The target was MoaE, a molybdenum cofactor biosynthesis protein from Staphylococcaceae. Its site spanned helices, strands and the loops between them, and mixed hydrophobic side chains with charged ones. The starting design was a 64-residue minibinder with three helices and a long loop between the second and third.

Target sequence: MGTYEIIDQPIDVQKYDQLLMTKHGAKVIFTGHVREWTFGHQTSYLEYEAYIDMATKQLEMIGEEVQQKFKGVDVSIVHRIGRLDLTDIAVLIITVSPHRKDCYNANEYVIERIKEVVTIWKKEVYADGEHWVLGQNQYRGEEE

Starting binder: NRYREFFEKHREEYEAAQEVMREYRVGGDDWDDPEESGYTFEEYVRISEKRREKMRELKKKFKQ

Modelled complex:
């Protein structure tokens, strides 16, 4: 079966790329990476935090959902926490399947489910700064 | 199932954490486009920081 982990070290894709068996005809590897630009603001780095035990169980739950919805698909899911620099891998999702359509669909299902339920969140640190975050809190009077 | 037993045992904590994630959801995080959320940059930053605050409060309350 697959692996479901929250780790505080760089994600080694080759370590987790071990699911393929003779019944499989397709593999999809998705890596989510730290991007430089958000709303035109330059990201210096990200910091991910998690409810680690809860998040791990949620990843395991999503893996079981995949196996029930997409017969014959196996999946591994790894999310990194702590400080990540530009281009570092934040999330790795590997699906393997007899046929390509379910392999793609299952991989997309996983990332959408992670965004819906998994208790991992980030602090994004911009080049124009932590001062911006503090100033925003001082300016807040209303929500839009 | 083993996740069901975990979530039932920690039901209050799980439900509270889910409420925070839902209430302070900013859409596409690190591998999505947060600009598709409809928020301004200021809203995105504020909501993200508030989520972080709320999660830290929950972890303190439940000592996790």
């Amino acid at each position: 079966m697959g692996t479901y982990e929250i780790i505080d070290q760089p994600i080694d894709v080759q370590k987790y790329d071990q699911l393929l068996m003779t019944k499989h005809g397709a593999k999809v590897i998705f890596t989510g990476h730290v991007r430089e630009w958000t709303f035109g603001h330059q990201t210096s780095y990200l910091e991910y935090e998690a409810y680690i035990d809860m998040a791990t169980k949620q990843l395991e739950m999503i893996g079981e959902e995949v196996q029930q919805k997409f017969k014959g698909v196996d999946v591994s899911i790894v999310h990194r926490i702590g400080r990540l620099d530009l281009t570092d891998i934040a999330v790795l999702i590997i699906t393997v399947s007899p046929h390509r359509k379910d392999c793609y669909n299952a991989n997309e299902y996983v990332i959408e489910r992670i965004k819906e339920v998994v208790t991992i969140w980030k602090k994004e640190v911009y080049a124009d700064g932590e001062h911006w975050v503090l100033g925003q809190n001082q300016y807040r009077g209303e929500e839009e | 199932n083993r996740y069901r037993e975990f979530f039932e045992k920690h039901r209050e904590e799980y439900e509270a954490a889910q409420e925070v994630m839902r209430e302070y959801r900013v859409g596409g995080d690190d591998w999505d486009d947060p600009e598709e959320s409809g928020y301004t940059f200021e809203e995105y930053v504020r909501i993200s920081e508030k989520r972080r605050e709320k999660m830290r409060e929950l972890k303190k309350k439940f000592k996790q």

Nothing was measured in a laboratory: every structure was computed, and every effect was judged from the predicted interface. Each round made substitutions in the best binder so far, called the reference.

In round 1, the combined change Phe6Tyr, Trp31Phe, Glu49Lys and Arg51Lys was predicted to help binding. On the binder's first helix, Tyr6 kept the packing against target Asp53, Met54 and Lys57, and its hydroxyl allowed a hydrogen bond to the Met54 backbone. In the loop, Trp31 had reached target Phe30, Gly32, His79, Val91, Ile111 and Lys115, whereas the smaller Phe31 rested only on Ile111. Binder positions 49 and 51 made little contact before or after. Nearby, binder Arg52 gave up a salt bridge to target Glu49, but escaped the like charge of Lys123 and bonded to the Lys122 backbone. No single substitution could be credited, and all four entered the reference.

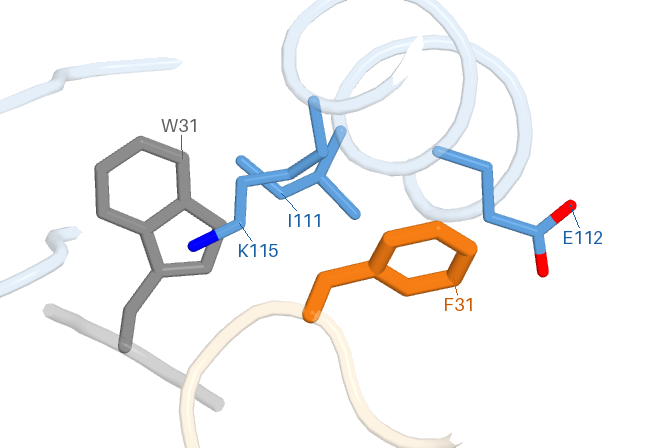
Trp31Phe near target Ile111, Glu112 and Lys115, with the old binder overlaid on the new pose, the old side chain gray, the new one orange and target residues blue. The close-ups each come from a single predicted structure, whose polar contacts are dashed; the discussion ignores those that don't recur across predictions.

In round 2, Phe31Tyr with Phe41His was likely detrimental to binding, relative to the reference. Tyr31 reached beyond target Ile111 to Tyr48, Ile114 and Lys115, and hydrogen-bonded to His79. On the third helix, the binder's new His41 still met target Phe39, His41 and Tyr126 but lost Trp132. Either ring may have been too polar for its surroundings. The added contacts did not make a better design, and the pair was dropped.

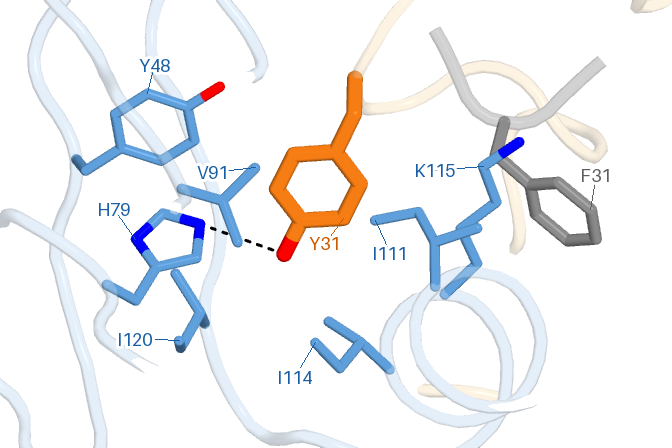
Phe31Tyr among target Tyr48, His79, Ile111, Ile114 and Lys115, with the old binder overlaid on the new pose.

When round 3 introduced Ala17Leu and Ser48Asp, the prediction was tighter binding. On the second helix, Ala17 had touched only target Met54, while the longer Leu17 also reached Tyr51 and Thr119. On the third helix, Ser48 had lacked a steady partner, and Asp48 formed a salt bridge with target Lys122. Filling a hydrophobic gap and pairing a charge were both plausible gains, even though binder Tyr6 lost its new hydrogen bond. Both were carried forward.

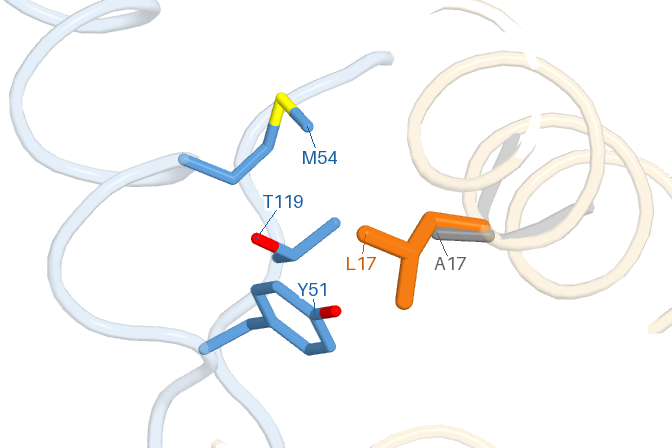
Ala17Leu beside target Tyr51, Met54 and Thr119.

Round 4 placed Arg25Tyr and Lys63Gly on the binder, and predicted affinity increased. Arg25, in the loop, had only grazed target Glu116. Tyr25 lay against both Lys115 and Glu116, whose long side chains offer hydrocarbon surface to a ring. Elsewhere in the loop, Asp29 gained a salt bridge to target Lys122, and Phe31 now sat among target Phe30, Gly32, Ala90, Val91 and Ile111. Binder position 63 had no steady contact in either form, so Tyr25 was the likelier contributor, though it was not tested alone. This design became the reference.

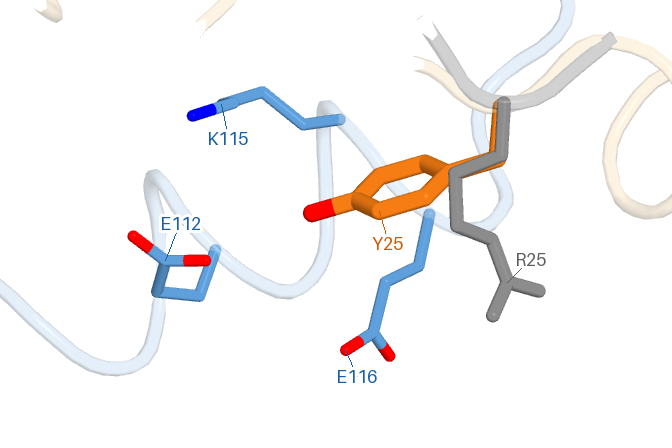
Arg25Tyr beside target Glu112, Lys115 and Glu116.

Incorporating Glu13Met and Val45Gln in round 5 was expected to reduce affinity. Met13, on the second helix, preserved the packing on target Tyr51 and Met54 but lost the glutamate's hydrogen bond to Tyr51. Gln45 leaned on target Tyr126, which the valine had hardly reached. The binder's loop also lost salt bridges from Asp29 to Lys122 and from Asp32 to Lys115, while Asp33 gained one to target Arg35. The cost may have lain at either place, and the reference stood.

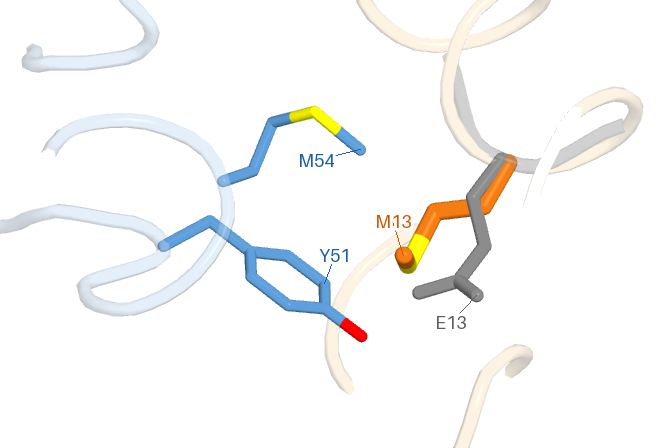
Glu13Met next to target Tyr51 and Met54.

In round 6, the Glu13Tyr and Met55Val change was predicted to hurt binding severely. In the reference, Glu13 bonded to target Tyr51, and Met55 on the third helix rested on target Trp121. The variant yielded no reliable bound structure, so its contacts could not explain the result. A bulky ring might have crowded Tyr51, or the short, branched valine might have served the helix and Trp121 poorly. Neither was kept.

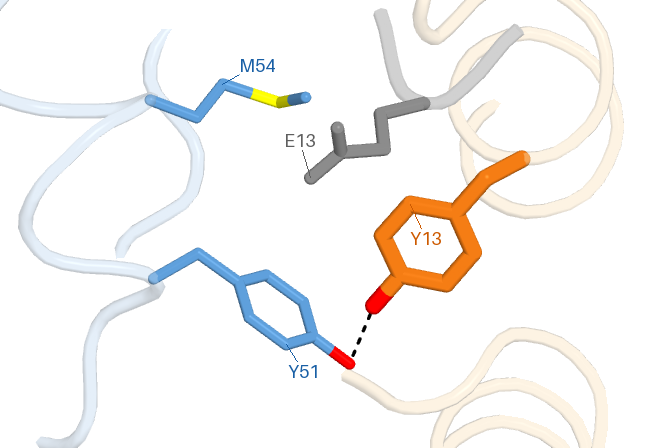
Glu13Tyr with target Tyr51 and Met54.

Round 7's Arg2Met and Tyr44Phe were likely detrimental to binding. Arg2 had just brushed target Lys57, and Met2 found no steady partner. On the third helix, Phe44 held on to target Phe39 but no longer met Thr38, as Tyr44 had. Binder Pro34 also left Thr38, and the salt bridge from binder Asp29 to Lys122 disappeared. These scattered losses pointed to no clear cause, and the reference was unchanged.

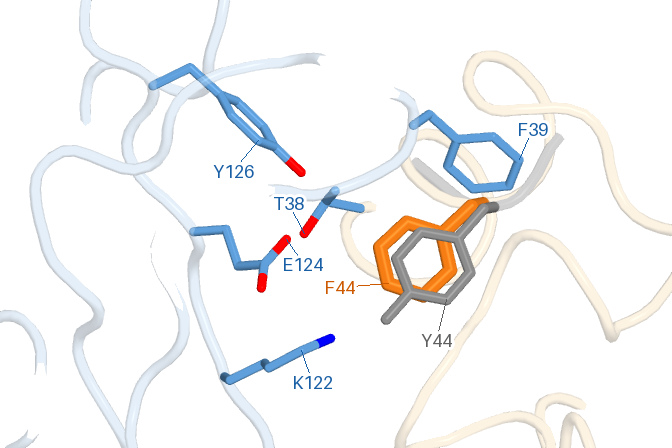
Tyr44Phe near target Thr38, Phe39, Lys122 and Glu124.

With Gly28Met, Asp29Ser, Phe31Met and Tyr44Arg introduced in round 8, the model predicted looser binding. Met28, like the glycine, scarcely met target Lys115. Ser29 touched Lys115 but lacked the aspartate's backbone hydrogen bond to it and its salt bridge to Lys122, although binder Asp30 took up a bridge to Lys122. Met31 retained most of the phenylalanine's hydrophobic partners but lost target Ala90, and Arg44 largely withdrew from target Thr38 and Phe39. Several small losses may have added up, and the set was discarded.

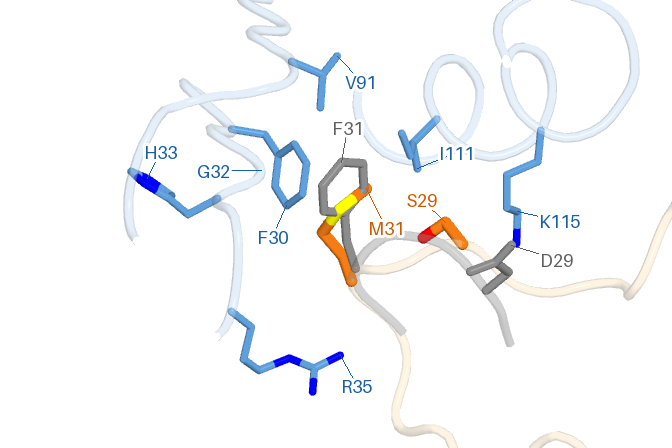
Phe31Met and Asp29Ser with target Phe30, Gly32, Val91, Ile111 and Lys115.

Round 9 put Phe7Leu, Leu17His, Phe31Leu and Glu42Gln on the binder, and predicted affinity fell far below the reference. Phe7 had spanned target Met54, Lys57, Gln58 and Met61, but Leu7 made no lasting contact, and binder Tyr3 came away from Glu60 and Glu64. Leu31 left the hydrophobic pocket and touched only target Lys115. His17 kept the leucine's partners with a more polar side chain, while Gln42 gained only glancing contact with target Gln136 and Gln138. Losing two aromatic anchors at once was the probable cause, and nothing was retained.

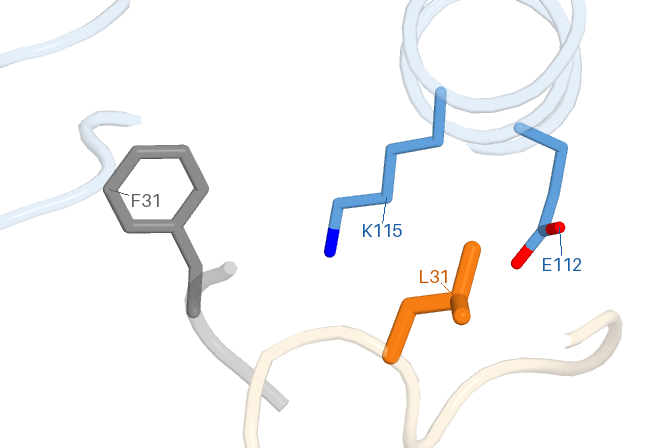
Phe31Leu near target Glu112 and Lys115, with the old binder overlaid on the new pose.

Incorporating Asn1Met and Asp30Glu in round 10 was not expected to alter affinity appreciably. At the binder's tip, Met1 lost the hydrogen bond that Asn1 had made to target Glu64. In the loop, the longer Glu30 packed on and hydrogen-bonded to target Tyr48, which Asp30 had only skimmed. The effects may have cancelled, or both may have been minor. The reference remained in place.

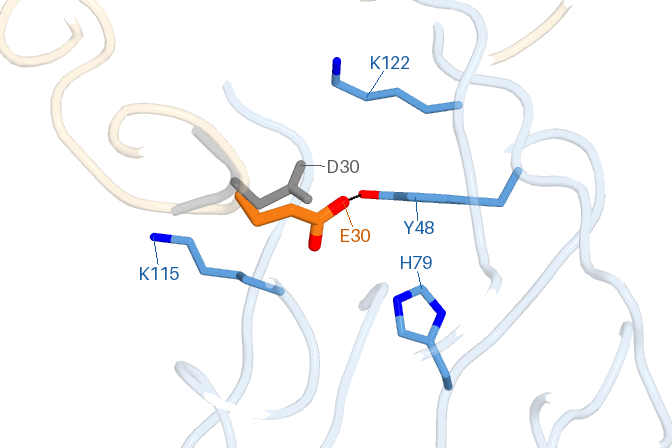
Asp30Glu near target Tyr48, His79, Lys115 and Lys122.

In round 11, the Phe7Ile and Glu13Arg change was predicted to hurt binding. Ile7, like leucine before it, failed to engage the target helix, and binder Tyr3 lost its hydrogen bond to Glu64. Arg13 reversed the charge yet kept both the bond to target Tyr51 and the packing on Tyr51 and Met54. The contacts therefore implicated position 7, though an effect of charge could not be excluded. Both substitutions were set aside.

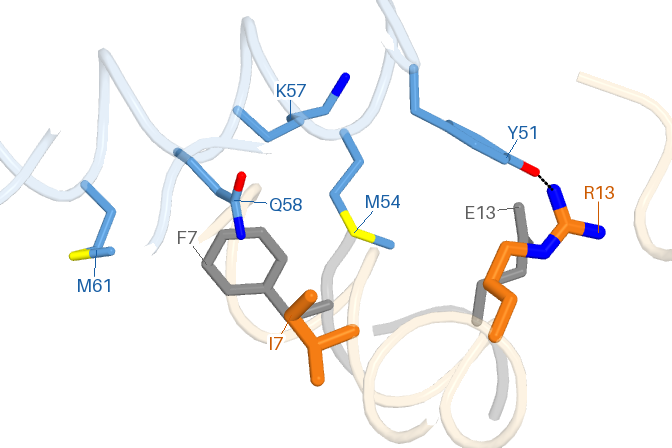
Glu13Arg and Phe7Ile along target Tyr51, Met54, Lys57, Gln58 and Met61.

Round 12's Leu17Ala and Asp48Tyr were likely detrimental relative to the reference. Ala17 again touched only target Met54, giving up Tyr51 and Thr119. The binder's new Tyr48 packed against target Lys122 but had no charge to pair with it, and binder Asp29 lost its bridge to that lysine too. This agreed with round 3, but the same two positions had changed together again, so their shares stayed unresolved. The reference kept Leu17 and Asp48.

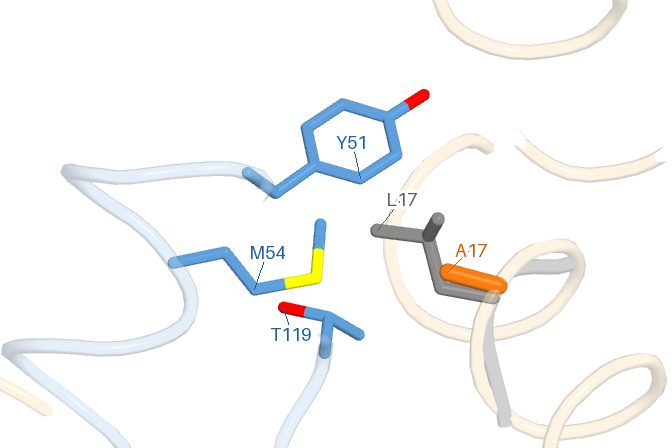
Leu17Ala facing target Tyr51, Met54 and Thr119.

When round 13 introduced Met21Ala and Gly28Thr, looser binding was predicted. Met21, on the second helix, had lain across target Val117, Val118 and Thr119, whereas Ala21 only grazed Glu116. Thr28 lost the glycine's faint contact with target Lys115, and neighbouring Asp29 lost its bridge to Lys122. Uncovering a hydrophobic patch probably mattered, and replacing a flexible glycine may also have disturbed the loop. Neither went forward.

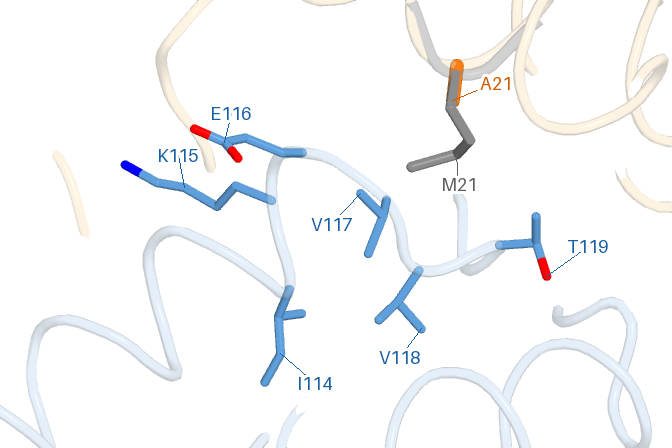
Met21Ala beside target Glu116, Val117, Val118 and Thr119.

Round 14 placed Arg2Ser, Phe7Met, Asp48Glu and Met55Phe on the binder, and computed affinity decreased. Ser2 gained a hydrogen bond to target Lys57, and Phe55 rested on target Trp121 as the methionine had. Met7 covered target Met54, Lys57 and Gln58 but missed Met61. Glu48 kept the negative charge yet did not keep the salt bridge to Lys122, suggesting that length mattered as well, and binder Asp29 also lost its bridge. The reference was retained.

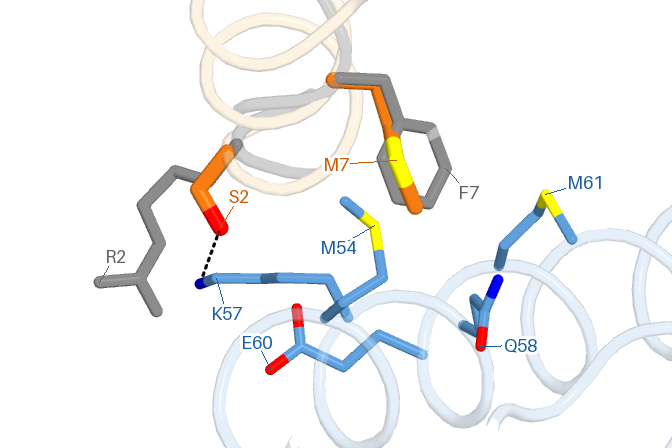
Phe7Met and Arg2Ser along target Met54, Lys57, Gln58 and Met61.

Incorporating Tyr44Asp and Val45Tyr in round 15 was expected to leave affinity about the same. Asp44 stayed against target Phe39 but lost Thr38. Tyr45 packed on target Tyr126 and Val133, beyond the valine's reach, and binder Asp30 gained a salt bridge to Lys122. These gains may have offset the lost ring, and position 44 evidently did not always need to be aromatic. The pair was not adopted.

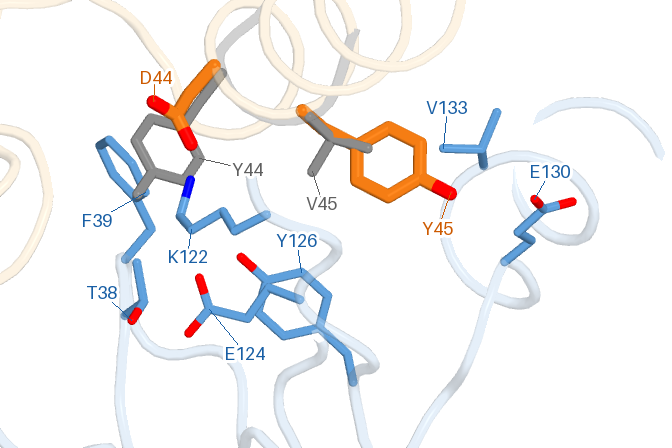
Tyr44Asp and Val45Tyr near target Thr38, Phe39, Tyr126 and Val133.

In round 16, the Phe7Trp and Phe41Ile change was predicted to hurt binding greatly. Trp7 still met target Met54, Lys57 and Met61 but lost Gln58. Beside it, binder Tyr3 lost Met61 and its bond to Glu64, and Tyr6 lost Asp53, as though the larger ring had displaced the helix. Ile41 kept target Phe39 and picked up Trp132, but left the aromatic rings of His41 and Tyr126. Either substitution could have been responsible, and both were dropped.

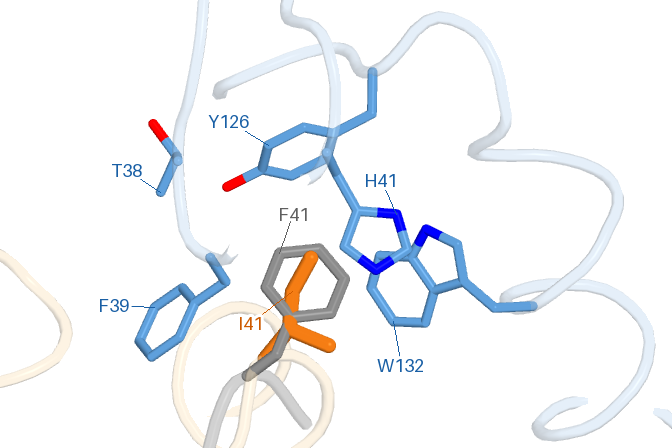
Phe41Ile among target Phe39, His41, Tyr126 and Trp132.

The best design overall was the reference from round 4, carrying Phe6Tyr, Ala17Leu, Arg25Tyr, Trp31Phe, Ser48Asp, Glu49Lys, Arg51Lys and Lys63Gly. It was predicted to bind far better than the start, with a confidently modelled interface.

Final binder: NRYREYFEKHREEYEALQEVMREYYVGGDDFDDPEESGYTFEEYVRIDKKKREKMRELKKKFGQ

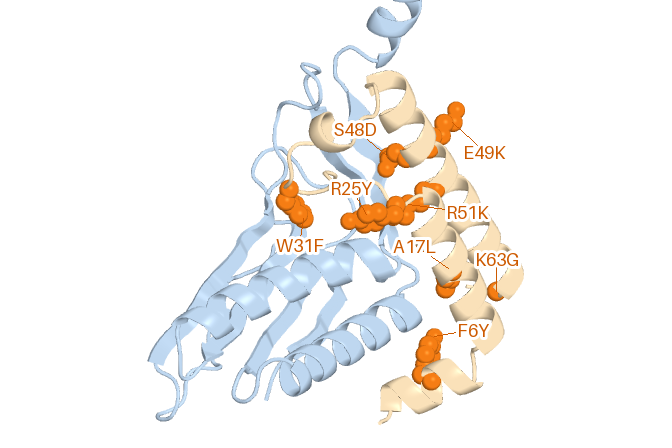
The whole final complex, with the target pale blue, the binder pale orange and the side chains that differ from the start as orange spheres.

Since substitutions always came in groups, the lessons for individual positions were inferences. The predictions favored well-fitted hydrophobic side chains at several anchors. Binder Phe7, flanked by Tyr3 and Tyr6, covered the target helix around Met54 and Met61, and every variant with a smaller or larger replacement fared worse. Binder Leu17 and Met21 covered target Tyr51, Met54 and Val117 to Thr119, where alanine fell short. Phenylalanine was preferred at binder position 31, in the pocket by target Val91 and Ile111, and at 41, against target Phe39 and Tyr126. Binder Tyr25 suited target Lys115 and Glu116, while Met55 rested on target Trp121.

Around these anchors, the predictions favored short acidic side chains facing the target's lysines, with binder Asp29 and Asp48 at Lys122 and Asp32 at Lys115, along with binder Glu13 at target Tyr51. Binder positions 1, 30, 44 and 45 tolerated some paired changes. The moves to avoid were resizing the anchoring rings or making them more polar, trimming the second helix's hydrophobic face, and breaking the salt bridges to Lys122.